The target is the ATP synthase epsilon chain from a Deltaproteobacteria bacterium.

Target sequence: MKIEIVTPYQNIASDEAEEIYAVGPKGEFGVLPGHAHYVTPLAIGRLYYKKGGKRHAFVVEGGFLEVFEEKALVMADHVERAEELDAAKSRQELDKLEKQLGQGNLEAEQYEQLQRHRLKEQARLQAASEL

Starting minibinder: NNDKNSLKVSVNELFEIIHEKAAELPEDASKEDEFIEMMDAVLEKYPKVDKKRAEFVIKKWIDFHKGR

Co-folded model of the target and the binder:
């Protein structure tokens, strides 16, 4: 099946996919060829597709996935390619975020913002591991 | 127009408007008619929307469904 991954400003990827995996509201899910018409918002997380035994991985934030006529469109506010990620930097940021979250002196809004950032750094580590 | 005053509506909010409008339009509507109707719907709800951002999203969705 075809997959297109885009932001509102650019095309990120256009490829053939054997299997697609992403994170939705209920957790990670997969799309295989022959899947019915499907639309879901995406959670902050790793998205990857398989082609020829190789995994092509991304971090997506603020978007949706739509499957229609053996095509998949992924559009998100932000998309990062696994090849562009720095796993060591993301581990370092995650360690800092875990310390800040563990200190317990945070307003609810600040706590939620740090948790979103933590999820993003976790997704970056997951996507980088697919290289 | 000043981009500092434009509103960056999220992809998911734009998609909800697009999807709702698509259900109202005939299946044989032209790409141009779909674009006009969808852009009008976005502007009605968000008059200060970042128009270039919205246009890209709408055009990409239309091309995804109509092929080219």
């Amino acid at each position: 099946m075809k997959i297109e991954i885009v932001t509102p400003y650019q095309n990120i990827a256009s490829d053939e996919a054997e299997e697609i995996y992403a994170v939705g509201p209920k957790g990670e899910f997969g799309v295989l060829p022959g899947h019915a018409h499907y639309v879901t918002p995406l959670a902050i997380g790793r998205l990857y597709y398989k082609k020829g035994g190789k995994r092509h991985a991304f971090v997506v934030e603020g978007g949706f996935l739509e499957v229609f006529e053996e095509k998949a469109l992924v559009m998100a506010d932000h998309v990062e390619r696994a090849e562009e990620l720095d796993a060591a930097k993301s581990r370092q940021e995650l360690d800092k975020l875990e310390k800040q979250l563990g200190q317990g002196n945070l307003e609810a809004e600040q706590y939620e913002q740090l948790q979103r950032h933590r999820l993003k750094e976790q997704a970056r580590l997951q996507a980088a591991s697919e290289l | 127009n000043n981009d500092k005053n434009s509103l960056k509506v999220s992809v998911n909010e734009l998609f909800e408007i697009i999807h709702e409008k698509a259900a109202e339009l005939p299946e044989d509507a032209s790409k141009e008619d779909e674009f006009i109707e969808m852009m009008d719907a976005v502007l009605e709800k968000y008059p200060k929307v970042d128009k270039k951002r919205a246009e890209f999203v709408i055009k990409k969705w239309i091309d995804f469904h109509k092929g080219r």

The structures here are modeled, so every effect on binding is a prediction, not a measurement.

The first mutant changes the starting binder, our baseline, with Asn12→Ser, Phe15→Trp and Phe64→His. In helix 1, Asn12 hydrogen-bonds to the backbone of target Gly63, and Phe15 touches target Val39 and Phe64. The binder's own Phe64, in helix 3, lies against target Glu66, Phe68, Lys71, Ala72 and Leu73. Keep or toss?

Result: Toss; predicted binding worsens. Ser12 loses the hydrogen bond, Trp15 leaves target Val39 for Glu66 and Leu73, and His64 loses target Ala72. Any of these could contribute.

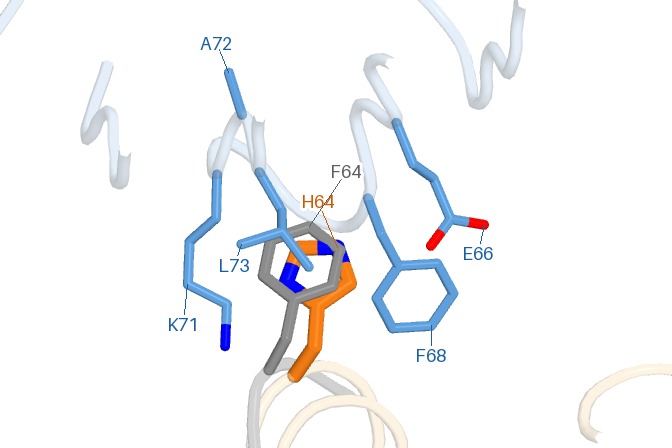
Phe64→His beside target Phe68, Lys71 and Leu73, with the old side chain gray, the new one orange and target residues blue. Only one of the repeated predictions is pictured each time, with dashes for its possible hydrogen bonds; the discussion ignores those that don't recur across predictions.

Binder Val11 nestles among target Pro8, Phe64, Met75, Ala76 and Asp77, with a backbone hydrogen bond to Asp77. Is Val11→Ile with Phe64→Ile bad news?

Result: Yes, predicted binding suffers badly. Ile11 loses that bond and target Phe64, while Ile64 reaches only target Glu4 and Phe68. A branched side chain may cover this patch less well than a flat ring.

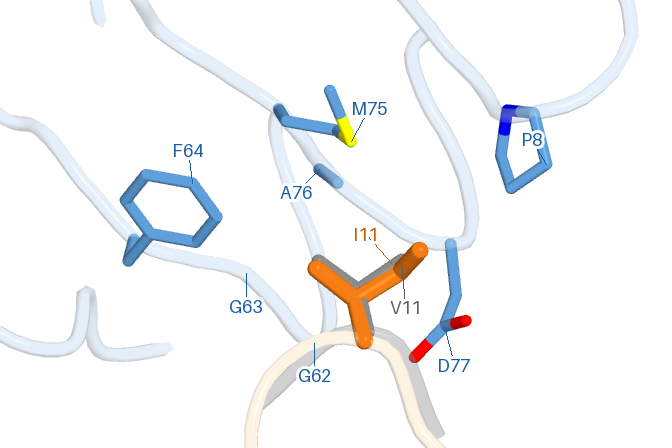
Val11→Ile among target Pro8, Phe64, Met75 and Asp77.

Binder Phe15 covers target Val39, and binder Phe64 makes a backbone hydrogen bond to target Lys71. What do Phe15→Trp and Phe64→Val do to the strength of the complex?

Result: They weaken it in the model. Trp15 again leaves target Val39. Val64 touches only target Phe68 and loses the backbone bond, probably being too short to span the site.

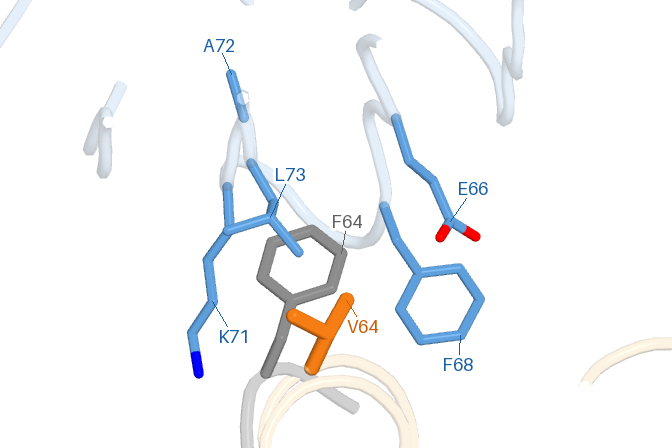
Phe64→Val near target Phe68, Lys71 and Leu73.

Binder loop residue Asp50 grazes target Tyr9, Arg68 has no lasting contact, and Phe64 rests on the target's Glu66–Leu73 stretch. How do Asp50→Ala, Phe64→Met and Arg68→Lys affect affinity?

Result: They lower predicted affinity. Ala50 and Lys68 make no stable contact. Met64 keeps target Phe68, Lys71 and Leu73 but gives up Glu66 and Ala72, suggesting that a flexible hydrophobic chain only partly replaces the ring.

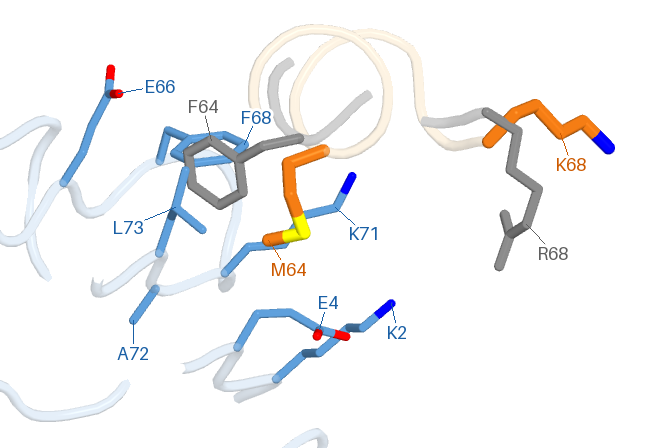
Phe64→Met and Arg68→Lys with target Glu4, Phe68, Lys71 and Leu73.

In binder helix 3, Trp61 and His65 hydrogen-bond to target Glu66, and His65 also touches target Phe68. Binder Phe15 meets target Val39 and Phe64. Phe15→Met, Trp61→Asn and His65→Thr: keep or toss?

Result: Toss; modeled binding declines. Asn61 preserves the bond to target Glu66, but Thr65 hardly reaches the target and Met15 retains only target Phe64. Removing these rings together may leave the interface poorly filled.

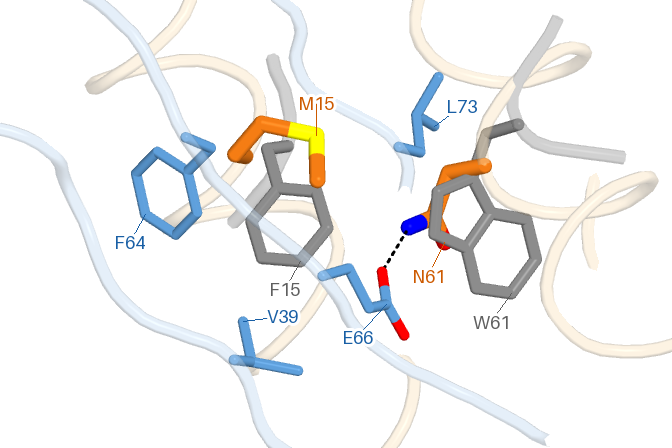
Phe15→Met and Trp61→Asn near target Val39, Phe64 and Glu66.

Binder Phe56, in helix 3, leans on target Pro8, Tyr9 and Gln10, while binder Phe64 covers the patch around target Phe68. Do Phe56→Val and Phe64→Ser spell trouble?

Result: Yes, predicted binding falls sharply. Val56 keeps only target Pro8, and Ser64 only target Leu73. Binder Lys60 also loses its salt bridge to target Glu4. Small, polar serine likely leaves the hydrophobic patch exposed.

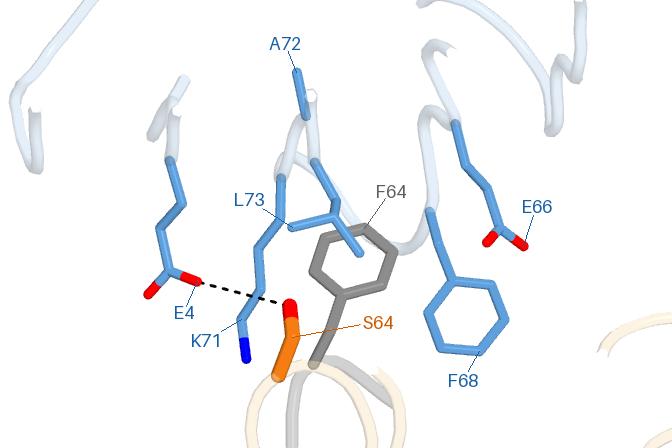
Phe64→Ser near target Phe68, Lys71 and Leu73.

Binder Lys8, in a loop, skims target Tyr9. Besides its salt bridge, binder Lys60 touches target Val6 and Met75 and hydrogen-bonds to target Asn11. What do Lys8→Arg, Lys60→Gln and Phe64→Ile do to the complex?

Result: They are expected to weaken it. Arg8 gains a hydrogen bond to target Tyr9, but Gln60 makes only faint contact, and Ile64 misses target Glu66 and Ala72. The losses apparently outweigh the gain.

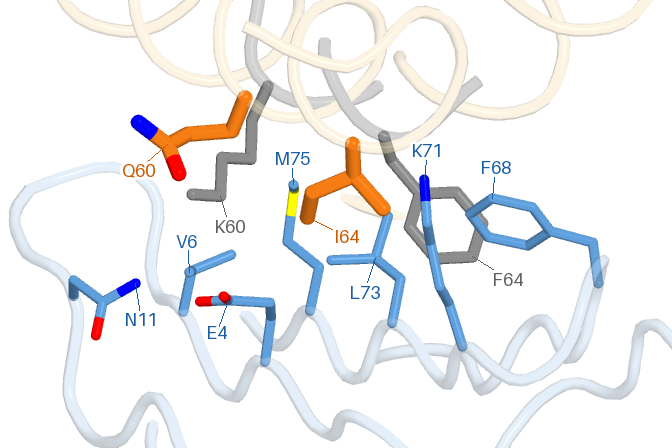
Phe64→Ile and Lys60→Gln with target Glu4, Val6, Phe68 and Leu73.

Binder Arg53, in helix 3, touches target Pro8, hydrogen-bonds to Tyr9 and pairs with Asp77. Binder Lys60 pairs with target Glu4, while Arg68 has no regular partner. Where does affinity go with Arg53→Gln, Lys60→Leu and Arg68→Asp?

Result: Down, by prediction. Gln53 rests on target Pro8 and Tyr9, Leu60 on target Val6 and Leu73, and Asp68 stays unengaged. Both salt bridges vanish, and removing positive charge near acidic target residues may be the cost.

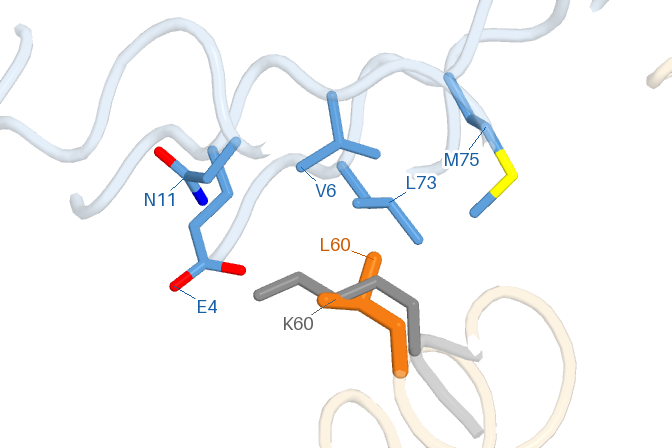
Lys60→Leu beside target Glu4, Val6, Leu73 and Met75.

Binder Asn12 bonds to target Gly63, and Phe56 lies along the target's Pro8–Gln10 stretch. Asn12→Lys with Phe56→Lys: keep or toss?

Result: Either; predicted binding is about the same, and the baseline stays. Lys12 moves to target Pro41. Lys56 still touches target Pro8 and Tyr9, so its carbon chain may stand in for the ring.

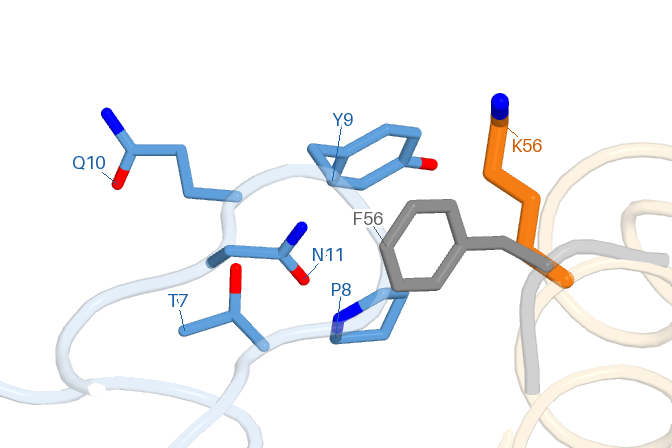
Phe56→Lys alongside target Pro8, Tyr9 and Gln10.

Binder loop residue Ser10 brushes target Asp77, Arg53 pairs with that same acid, and Phe64 sits against target Phe68 and its neighbors. Are Ser10→Tyr, Arg53→Lys and Phe64→Tyr bad news?

Result: Yes, computed binding suffers. Tyr10 rests on target Asp77, Lys53 keeps the salt bridge, and Tyr64 adds hydrogen bonds to the target backbone with its packing intact. Binder positions 53 and 56 lose target Tyr9, but the contacts do not clearly explain the decline.

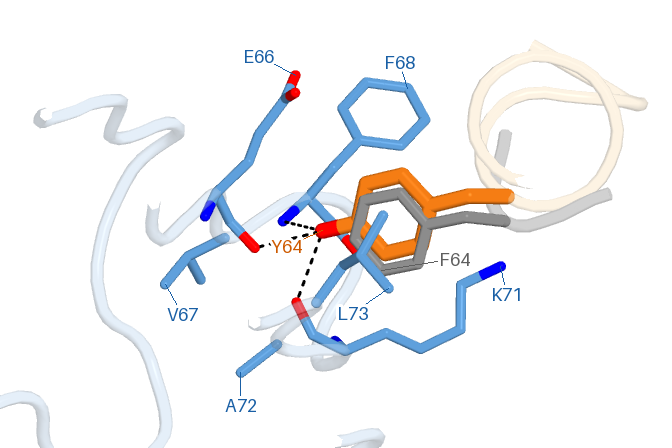
Phe64→Tyr with target Glu66, Phe68, Lys71 and Leu73.

Binder Phe64 and His65 both contact target Glu66 and Phe68. What do Phe64→Glu and His65→Tyr do to the strength of the complex?

Result: They weaken it greatly in the model. Glu64 loses the ring's packing and sits near the like charge of target Glu4, while Tyr65 scarcely meets target Glu66. Lost hydrophobic contact and repulsion probably compound each other.

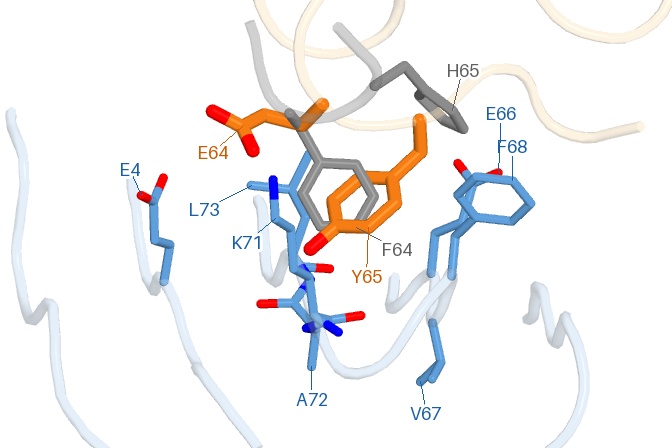
Phe64→Glu and His65→Tyr near target Glu4, Glu66 and Phe68.

Binder Ser10 grazes target Asp77, Phe15 touches target Val39 and Phe64, and Lys60 reaches target Glu4, Val6, Asn11 and Met75. How do Ser10→Glu, Phe15→Tyr and Lys60→Ser affect affinity?

Result: Predicted affinity is essentially unchanged, so the baseline stands. Glu10 remains peripheral, and Tyr15 keeps the old ring's contacts. Ser60 only brushes target Met75, suggesting that the salt bridge to target Glu4 is dispensable here.

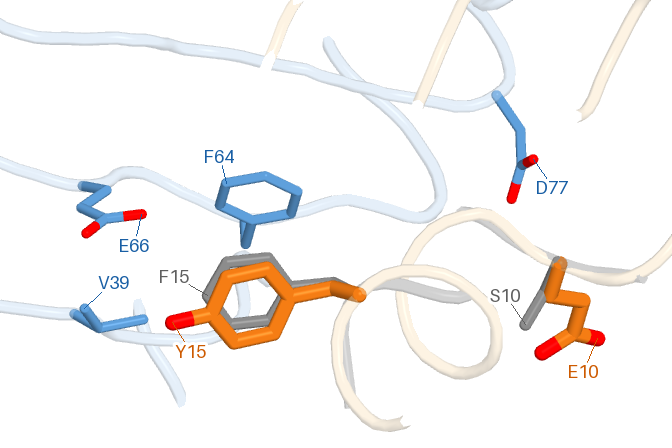
Phe15→Tyr and Ser10→Glu with target Val39, Phe64 and Asp77.

Binder Arg53 and Phe56 both meet target Pro8 and Tyr9, and His65 bonds to target Glu66. Arg53→Tyr, Phe56→Thr and His65→Glu: keep or toss?

Result: Either; modeled binding hardly moves, and the baseline remains. Tyr53 touches target Pro8 and Tyr9 and hydrogen-bonds to Asp77, perhaps substituting for arginine. Thr56 keeps only target Pro8. Glu65 sits near negatively charged target Glu66, a mismatch this combination seems to tolerate.

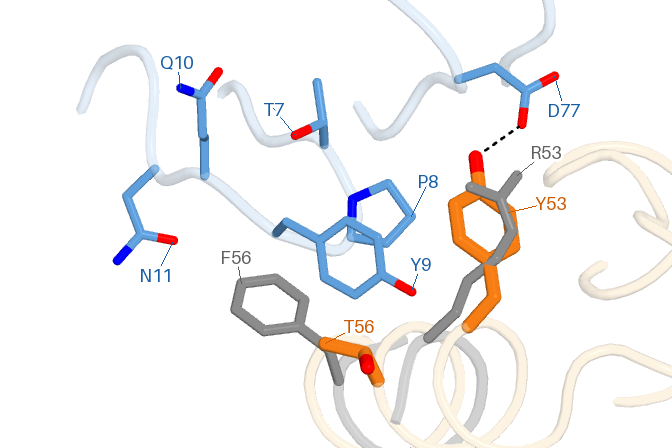
Arg53→Tyr and Phe56→Thr beside target Pro8, Tyr9 and Asp77.

Binder Ser10 skims target Asp77, Asn12 bonds to target Gly63, and Phe15 covers target Val39 and Phe64. Do Ser10→Pro, Asn12→Leu and Phe15→His hurt binding?

Result: No, predicted binding rises, and this mutant becomes the baseline. Leu12 spreads over target Pro41, Gly62, Gly63 and Phe64, a largely nonpolar surface that plausibly suits it. His15 keeps target Phe64 and hydrogen-bonds to Glu66. Pro10 stays peripheral, though it may stiffen the loop. The gain cannot be assigned to one mutation.

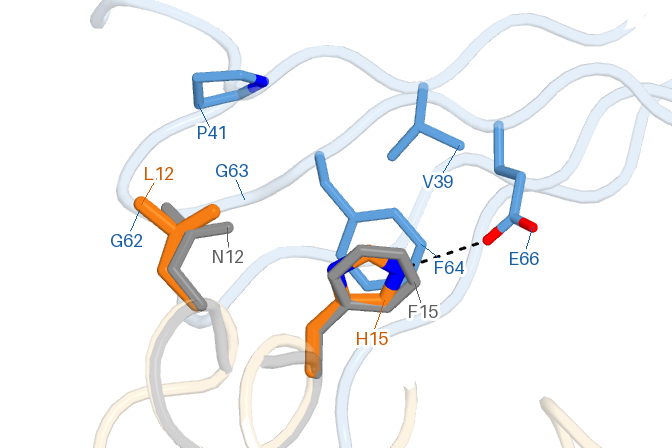
Asn12→Leu and Phe15→His with target Pro41, Gly63, Phe64 and Glu66.

In the new baseline, binder Val11 sits between target Pro8, Phe64 and Met75–Asp77, and His65 contacts target Glu66 and Phe68. What do Val11→Ile and His65→Lys do to the complex?

Result: Nothing notable is predicted, and neither is adopted. Ile11 preserves valine's contacts, while Lys65 forms a salt bridge with target Glu66 and still touches Phe68. This hints that the earlier steep drop with Val11→Ile owed more to Phe64→Ile or to the pairing.

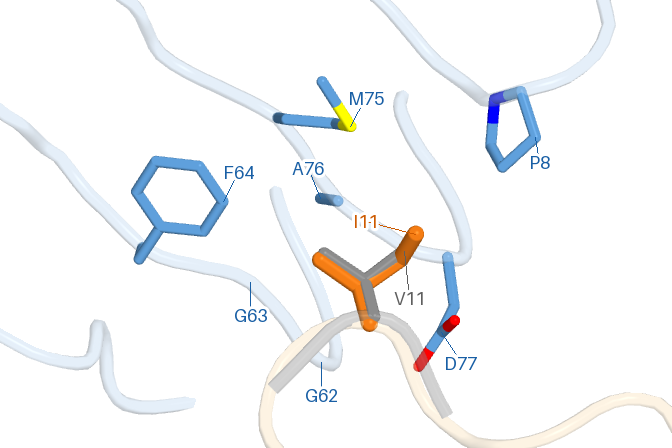
Val11→Ile against target Pro8, Phe64, Met75 and Asp77.

Binder Val11 and helix 3's Val57 both touch target Pro8 and Met75, and Lys60 pairs with target Glu4. What happens to affinity with Val11→Phe, Val57→Phe and Lys60→Asp?

Result: Predicted affinity drops steeply. Phe11 loses the backbone bond to target Asp77, Phe57 shifts from target Pro8 to Phe64, and Asp60 keeps only target Met75. The rings may crowd the center, and aspartate probably suits the acidic surroundings poorly.

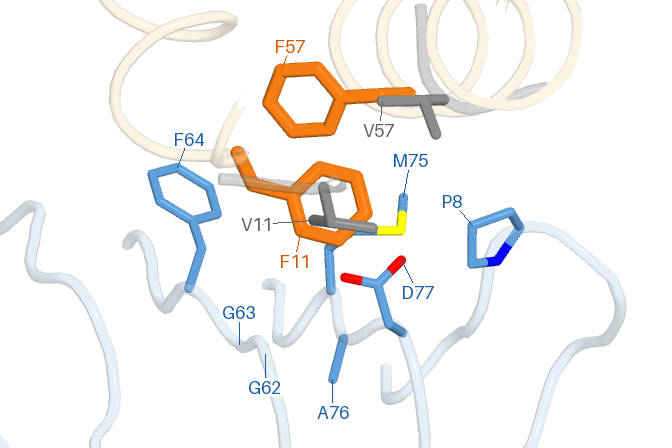
Val11→Phe and Val57→Phe among target Pro8, Phe64, Met75 and Asp77.

Binder His19, in helix 1, only brushes target Val39 and Glu66, while Phe56 lies on target Pro8, Tyr9 and Gln10. His19→Met with Phe56→Lys: keep or toss?

Result: Keep; predicted binding improves, making this the baseline. Met19 settles on target Val39, which binder position 15 left on becoming histidine. Lys56 retains target Pro8 and Tyr9. Phe56→Lys appeared earlier in a neutral mutant, so the new hydrophobic contact is a plausible contributor, though it is never tested alone.

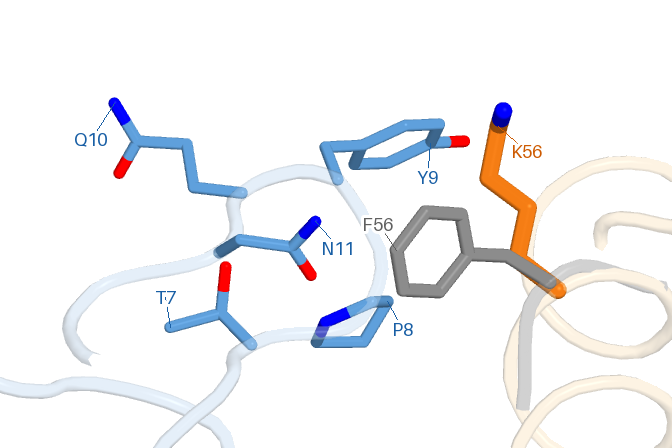
Phe56→Lys next to target Pro8, Tyr9 and Gln10.

The best design carries Ser10→Pro, Asn12→Leu, Phe15→His, His19→Met and Phe56→Lys. It is predicted to bind far better than the start, and its interface is modeled with confidence.

Final minibinder: NNDKNSLKVPVLELHEIIMEKAAELPEDASKEDEFIEMMDAVLEKYPKVDKKRAEKVIKKWIDFHKGR

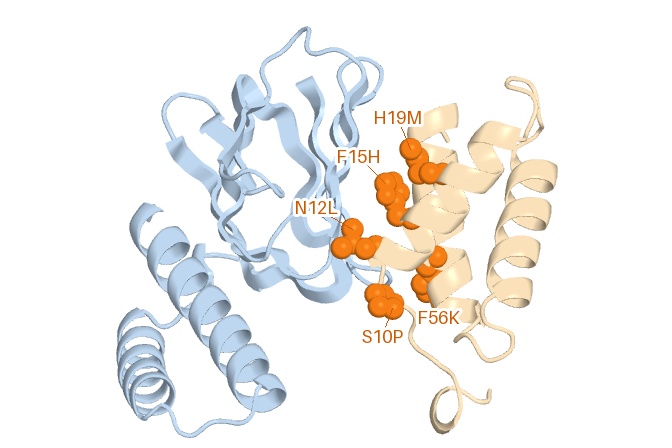
The final complex, with the target pale blue, the binder pale orange and side chains that differ from the start as orange spheres.

So what does this target want? The predictions favor nonpolar coverage of its strands, edged with polar partners for its acids. In binder helix 3, that means phenylalanine at 64 against target Phe68 and Leu73: every mutant replacing it fares worse, though each carries other mutations too. Compact hydrophobic residues suit target Pro8 and Met75, with valine or isoleucine at binder position 11 and valine at 57. Along helix 1, the favored combination is Leu12 by target Pro41, His15 between target Phe64 and Glu66, and Met19 on target Val39.

Around that core, the best design pairs Arg53 with target Asp77, Lys60 with target Glu4, and Trp61 and His65 with target Glu66. Binder positions 53, 60 and 65 tolerate some substitutions, and 56 needs no ring. The predictions argue against small or acidic residues at 64, against bulky rings at 11 and 57 combined with aspartate at 60, and against removing both salt bridges together.